# Fitting a nanobody to a small hive beetle lectin

How can a binder cover oily side chains that lie among charged ones? This site on the L-rhamnose-binding lectin ELEL-1 isoform X1 of Aethina tumida mixes isoleucines and phenylalanines with glutamates and lysines. Burying nonpolar surface is generally favorable, but taking water from a charged group is costly unless it finds a partner.

Target sequence: MLYQIIVVFMLIHILAADDGKHSFIAQEMKICENQKNAILCPTNMIIKIVSAVYGKSGPDEICGSKANVQCFAAEALPIVFEICDGKNRCELEASNKIFGDPCEGIPKHLRVSYTCQFLWLDQRFKSDKENF

Starting nanobody (VHH): DVQLVESGGGLVHPGGSLRLSCAASGRTDSLKVMGWFRQAPGKDREFVAAILLITGRPYYADSVQGRFTISRDNDKNSVYLQMNSLKPEDTAVYYCAASDSLLGFLGGRVDPYWGRGTQVTVSS

The two are predicted to dock like this:
């Protein structure tokens, strides 16, 4: 029986989907356009990016935008993954400079979903890297 | 540690082109971004260009956008700066830099690994 305690920002009961890995509930961070924030995992844990979307979707007001549109930057996930994956802490800026502008004139935001995982689990998959 | 070696600087006429190279060696596996800064005499060092090493996404200072192109060759742990349509105000020492932080790199307030620099001079 797996009873796990998420030791990041909330007390939530979590079941990891992957056999042989420790996982926590995916956490979500929303960053309004032109703002910065940072993902921080507990000591000895690293960031695993689950999803990332930069843009605006749907009719709901988000970050002061009531625009009912469907737009997102195609490279948001690869960029956030490269910046953050495998790090204990990473800084993110929700800006057109970083991600490109998927819809001009529409106030946008970055929404990132991530988990924190123990460092030793990740080392099994990175031991063979010789270059960048 | 990481070592960065620049090459390709020189003297060129206005409107001309140069290609800078930077080879990285040592403990490069943690690097996320490489790129270029420059410093003209009497001025602060300024950001020129950066590239994310996995995705290849480039970033440019406004003053060089459209004239300079950054690229990478991951097999050689190298990045390149193709500089076209050069102007006298591009005259500077160009420094290769590498970091694990994109935002620190783009903000110009970062503690990256630095190369020794290569002189670029644009004059008649």
């Amino acid at each position: 029986m797996l009873y796990q305690i998420i030791v990041v920002f909330m007390l939530i009961h979590i079941l990891a989907a992957d056999d042989g890995k420790h996982s926590f509930i995916a956490q979500e961070m929303k960053i309004c356009e032109n703002q910065k924030n940072a993902i921080l995992c507990p000591t000895n844990m690293i960031i695993k990016i689950v999803s990332a979307v930069y843009g605006k979707s749907g009719p709901d007001e988000i970050c002061g935008s009531k625009a009912n549109v469907q737009c997102f930057a195609a490279e948001a996930l690869p960029i956030v993954f490269e910046i953050c994956d495998g790090k204990n802490r990473c800084e993110l800026e929700a800006s057109n400079k970083i991600f490109g502008d998927p819809c001009e004139g529409i106030p946008k935001h970055l929404r990132v979903s991530y988990t924190c995982q123990f460092l030793w689990l990740d080392q099994r998959f990175k031991s063979d890297k010789e270059n960048f | 540690d990481v070592q960065l070696v620049e090459s390709g600087g020189g003297l060129v006429h206005p409107g001309g082109s140069l290609r800078l190279s930077c080879a990285a060696s040592g403990r490069t596996d943690s690097l996320k971004v490489m790129g270029w800064f420059r410093q003209a005499p009497g001025k602060d060092r300024e950001f020129v260009a950066a590239i994310l090493l996995i995705t290849g996404r480039p970033y440019y200072a406004d003053s060089v956008q459209g004239r300079f192109t950054i690229s990478r060759d991951n097999d050689k742990n190298s990045v390149y700066l193709q500089m076209n349509s050069l102007k006298p105000e591009d005259t500077a020492v160009y420094y290769c830099a590498a970091s694990d932080s994109l935002l620190g790199f783009l903000g110009g307030r970062v503690d990256p690994y630095w190369g020794r620099g290569t002189q670029v001079t644009v004059s008649s």

All structures and binding outcomes here are computed estimates, and none has been measured. Numbering is sequential along each chain. Substitutions are always in the binder, and each mutant is built on and compared with the best design so far, called the reference.

## D29F+T55V

Q: Does binding get worse or better with D29F+T55V?

A: Better, the prediction says. In CDR2, Thr55 hydrogen-bonds to target Glu82 and rests against it and Pro78. Valine gives up the side-chain hydrogen bond, keeps the backbone one and adds contact with target Ile79, which plausibly suits this partly oily helix. Position 29 in CDR1 has no steady contact before or after, but neither substitution is tested alone. Both are carried forward.

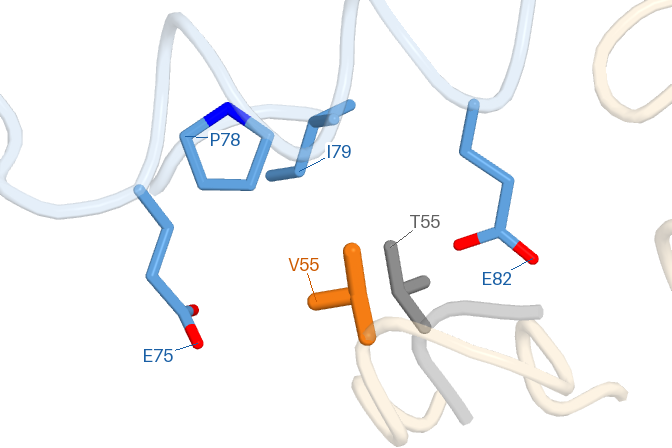
T55V is shown with target Glu75, Pro78, Ile79 and Glu82, with the old side chain gray, the new one orange and target residues blue. Dashes in these pictures mark polar contacts in a single prediction; the discussion ignores those that don't recur across predictions.

## L103V

Q: Is L103V bad news for binding?

A: It is predicted to be neither good nor bad. Leu103 in CDR3 lies against the target's Glu91–Glu93 strand and Ile98. The shorter valine stays on the strand and trades Ile98 for target Lys36, apparently an even exchange. Leucine stays.

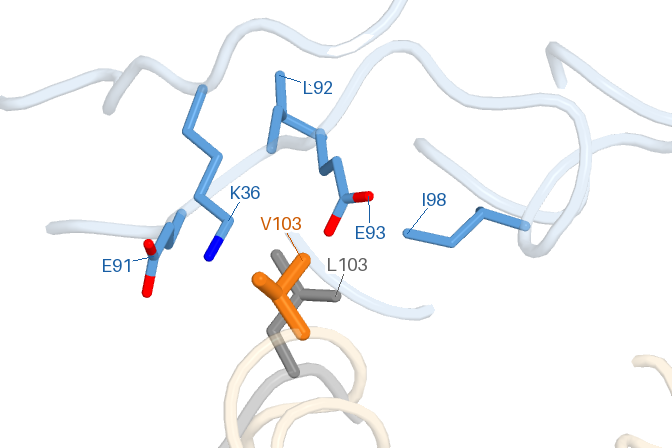
L103V is shown with target Lys36, Glu91, Leu92, Glu93 and Ile98.

## I54R

Q: Does I54R make the binder stickier?

A: Yes, it is modelled as stickier. Either residue at this CDR2 position touches target Glu82 and bonds to it through the backbone. The new contacts arise elsewhere: binder Ala24 and Thr28 meet target Phe132, and binder Phe29 meets target Lys129. Arginine may suit the acidic surroundings, but it forms no salt bridge, so the cause is uncertain. I54R joins the reference.

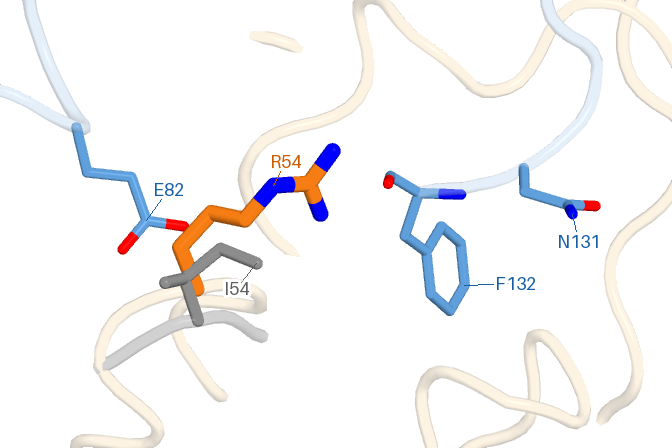
I54R is shown with target Glu82, Asn131 and Phe132.

## L31I

Q: After L31I, how well does the nanobody bind?

A: About as well as before, by prediction. Leu31 in CDR1 only grazes target Phe132, and isoleucine has no steady partner, so little seems to be at stake. The reference is unchanged.

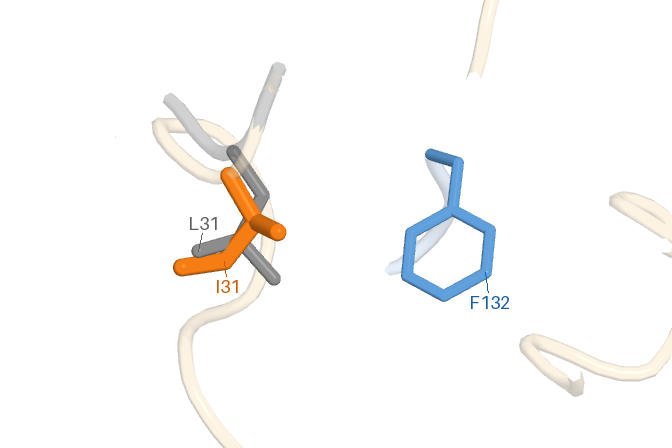
L31I is shown with target Phe132.

## G107E

Q: If we make G107E, do we lose affinity?

A: No, predicted affinity rises. Gly107 in CDR3 makes no lasting contact, whereas glutamate forms a salt bridge with target Lys36. It also approaches the negatively charged target Glu93, but the attraction seems to outweigh that repulsion. G107E is carried forward.

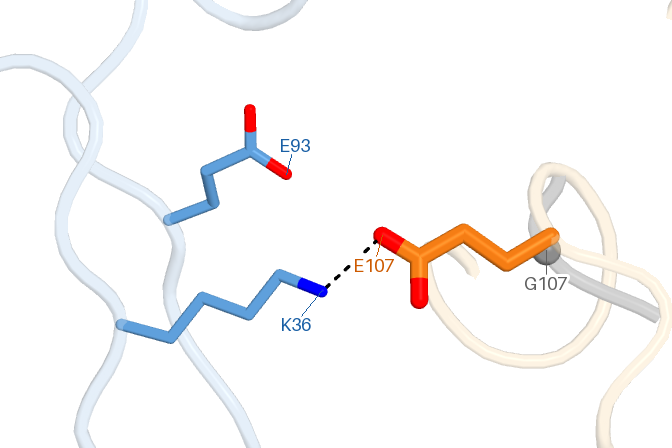
G107E is shown with target Lys36 and Glu93.

## V110S

Q: Quick check on V110S: gain, loss or wash?

A: A computed wash. Neither valine nor serine at this CDR3 position steadily touches the target, which probably explains the indifference. Valine stays.

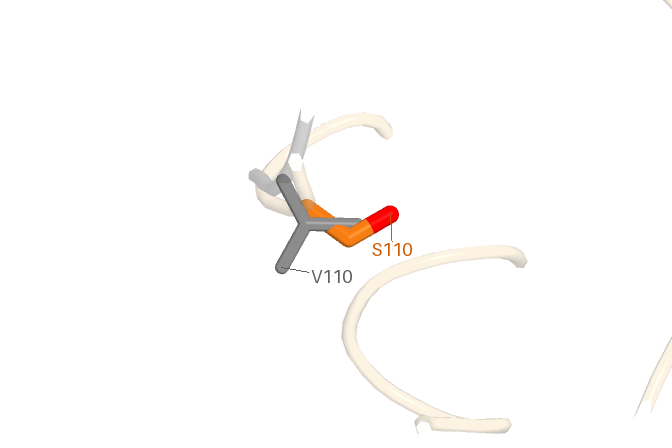
V110S is shown with no target residue close enough to draw.

## L31I with Glu107 present

Q: Is binding worse or better with L31I in the current reference?

A: Most likely neither, the prediction suggests. Again only a glancing contact with target Phe132 disappears, and leucine is retained.

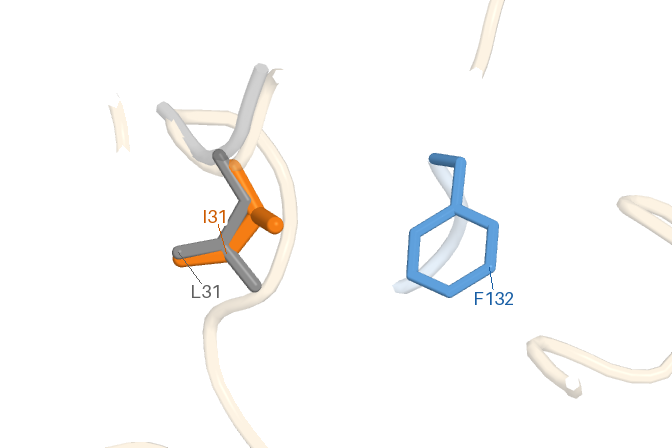
L31I is shown beside target Phe132.

## M34R

Q: Does M34R spell bad news for binding?

A: No, the predicted effect is neutral. Met34 in CDR1 leans on target Phe132, while arginine finds no steady partner. Binder Lys32 also loses its hydrogen bonds to the backbone of target Glu82 and Asp85 and its contact with Lys87. Binder Leu102 newly reaches target Ile98, which may compensate. The mutant is not kept.

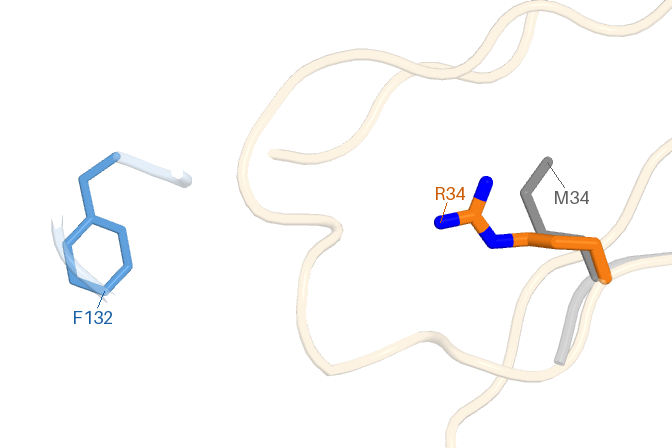
M34R is shown with target Phe132.

## Y59L+D100T

Q: Does Y59L+D100T make the binder stickier?

A: No, it is predicted to be far less sticky. Tyr59 in CDR2 sits against target Ile98 and hydrogen-bonds to its backbone. Leucine touches target Lys97 and Ile98 but has no hydroxyl for that bond. In CDR3, Thr100 preserves Asp100's backbone bond to target Lys87.

Elsewhere, binder Arg57 loses its salt bridge to target Glu75, binder Lys32 and Leu103 leave target Lys87 and Ile98 respectively, and binder Glu107 nears the like charge of target Glu91. Losing tyrosine is a plausible cause, though D100T may contribute. Both substitutions are dropped.

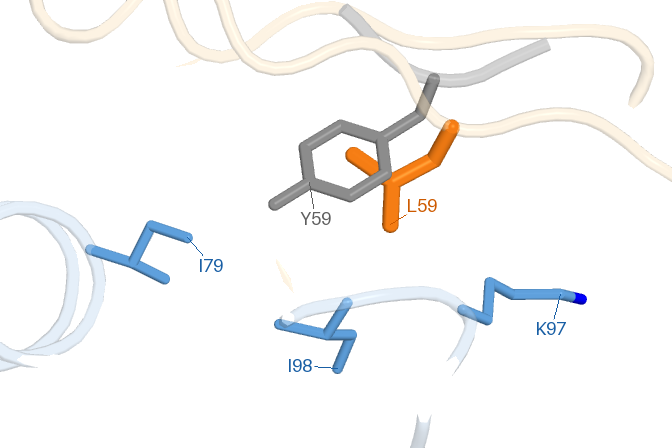
Y59L is shown with target Ile79, Lys97 and Ile98.

## R27K+K32Y

Q: How well does the nanobody bind after R27K+K32Y?

A: It is expected to bind about as well as before. In CDR1, position 27 lacks a steady partner either way. Tyr32 gives up lysine's bonds to the target backbone but lies against target Glu82, Ile83 and Lys87, so packing may replace hydrogen bonding. Neither substitution is kept.

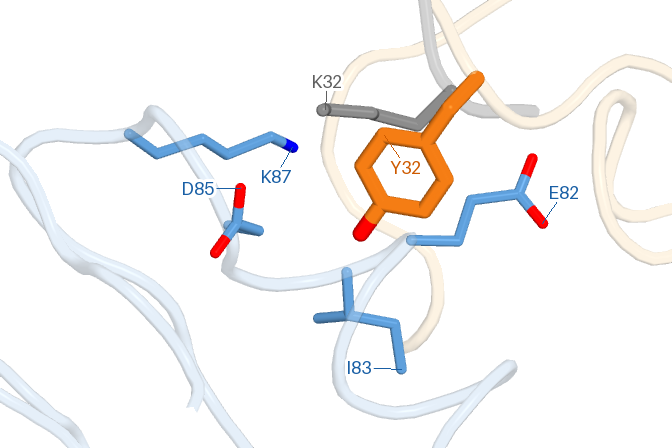
K32Y is shown with target Glu82, Ile83, Asp85 and Lys87.

## G26H+L103I

Q: Do we lose affinity with G26H+L103I?

A: No, modelled affinity holds. His26 in CDR1 loses glycine's faint touch on target Glu130. Ile103 keeps target Glu91 and Ile98 but releases Leu92 and Glu93. Binder Phe29 gains target Arg124 and Phe125, while binder Arg54 nears the positive charge of that Arg124. These shifts may cancel, and the reference stands.

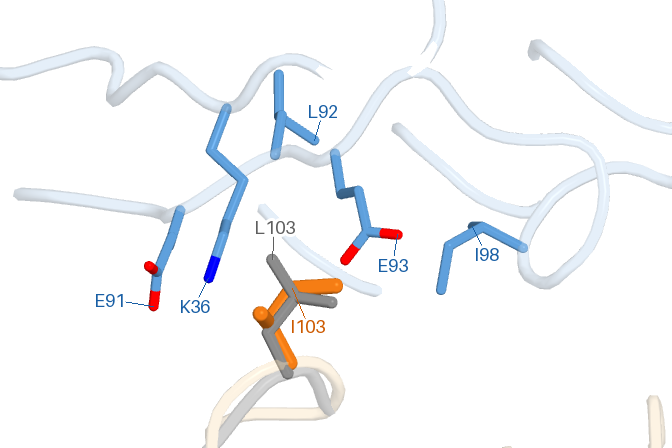
L103I is shown with target Lys36, Glu91, Leu92, Glu93 and Ile98.

## F29L+L106R

Q: Is F29L+L106R a gain, a loss or a wash?

A: A large predicted loss. In the reference, Phe29 only brushes target Asp128, Lys129 and Asn131, and Leu106 in CDR3 just reaches target Ile98. The mutant cannot be placed reliably, so its contacts are unknown. Arginine may be unwelcome beside that oily isoleucine, but the two effects cannot be separated. Both substitutions are dropped.

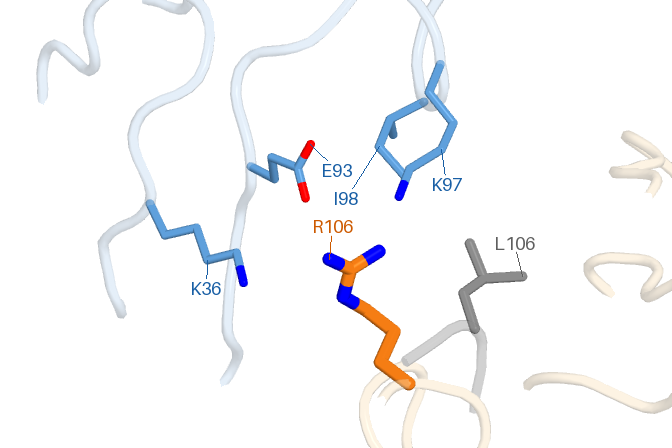
L106R is shown laid onto the reference's pose, with target Lys36, Glu93, Lys97 and Ile98.

## F29S

Q: Does F29S make binding worse or better?

A: Neither, as computed. Serine replaces the ring's light touches with packing against target Lys129 and hydrogen bonds to its backbone. These bring no clear benefit, perhaps because they merely replace bonds to water. Phenylalanine stays.

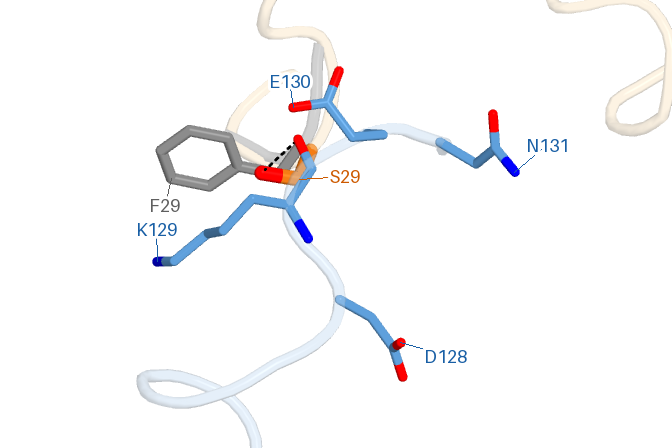
F29S is shown with target Asp128, Lys129, Glu130 and Asn131.

## F29W+L102M

Q: Is F29W+L102M bad news for binding?

A: Yes, predicted binding is worse. Trp29 only skims target Asn131, and Met102 in CDR3 touches target Ile83 as leucine does. Neighboring binder Leu103, however, loses target Leu92 and Ile98 while gaining Lys36. The longer methionine may nudge the loop, although tryptophan could share the blame. Neither is kept.

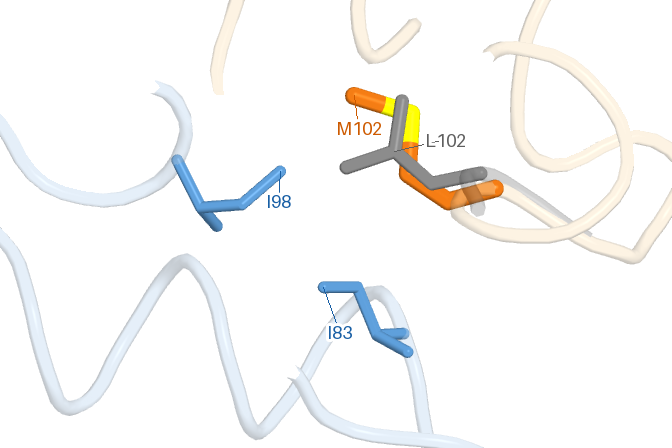
L102M is shown with target Ile83 and Ile98.

## L102Y

Q: Is the binder stickier with L102Y?

A: No, it is modelled as far less sticky. Leu102 nestles against target Ile83, whereas the mutant yields no trustworthy bound arrangement. A bulky ring with a polar tip probably fits this nonpolar spot poorly. Leucine stays.

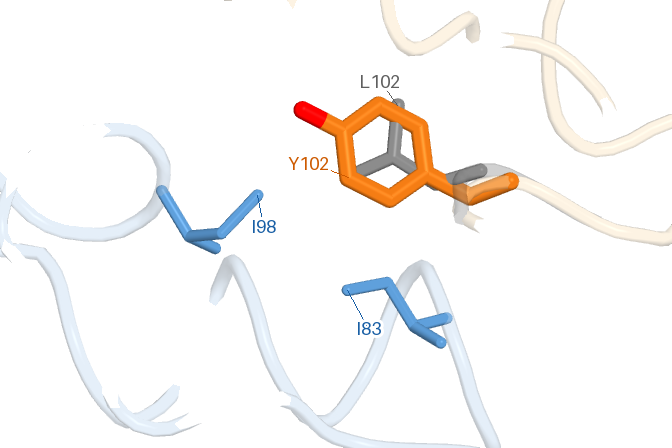
L102Y is shown with target Ile83 and Ile98.

## Y59A

Q: After Y59A, how well does the nanobody bind?

A: Far less well, by prediction. Alanine removes both the ring that covers target Ile98 and the hydroxyl suited to its backbone. No dependable complex emerges to inspect, but this single substitution points to Tyr59 as an anchor. Tyrosine stays.

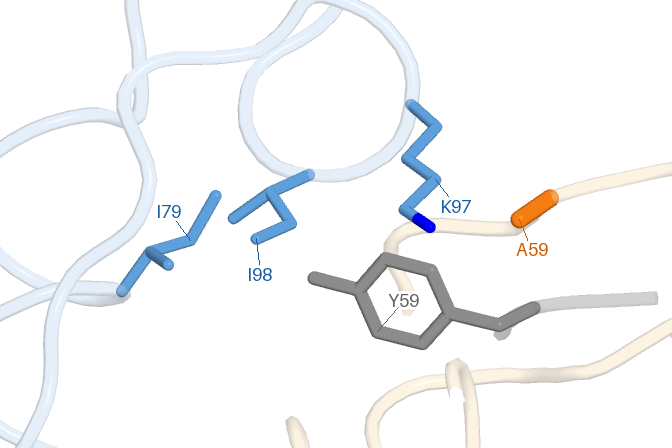
Y59A is shown with target Ile79, Lys97 and Ile98.

## F29Y

Q: If we make F29Y, does affinity fall?

A: No, predicted affinity is about the same. Tyrosine grazes target Asn131, and phenylalanine's contacts are similarly faint, so the added hydroxyl seems to matter little. The reference stands.

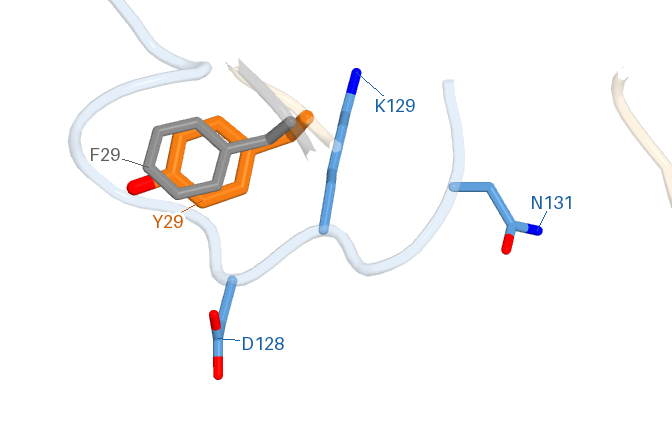
F29Y is shown with target Asp128, Lys129 and Asn131.

## What this target wants

The best design carries D29F+I54R+T55V+G107E and is predicted to bind far better than the start, with a confidently modelled interface.

Final sequence: DVQLVESGGGLVHPGGSLRLSCAASGRTFSLKVMGWFRQAPGKDREFVAAILLRVGRPYYADSVQGRFTISRDNDKNSVYLQMNSLKPEDTAVYYCAASDSLLGFLEGRVDPYWGRGTQVTVSS

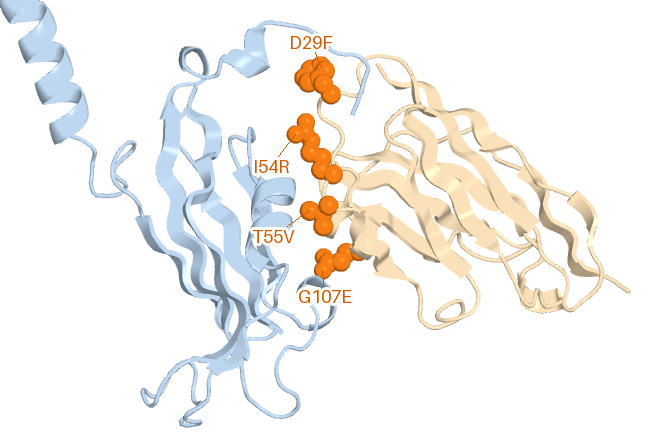
The whole final complex is shown with the target pale blue, the binder pale orange and side chains that differ from the start as orange spheres.

The predictions favor a CDR2 that grips target Glu82 through the backbone of binder positions 53–55, with arginine at 54 and probably a small nonpolar side chain at 55. Binder Arg57 pairs with target Glu75, and binder Tyr59 offers both ring and hydroxyl to target Ile98.

In CDR3, they favor leucine at 102 against target Ile83, an aliphatic residue at 103 along the target strand, and glutamate at 107 facing target Lys36. Binder positions 29, 31, 32, 34 and 110 tolerate some change.

The main things to avoid are trimming binder Tyr59 and putting a bulky polar ring at 102. Methionine at 102 and arginine at 106 are also suspect, though each is tested only alongside another substitution.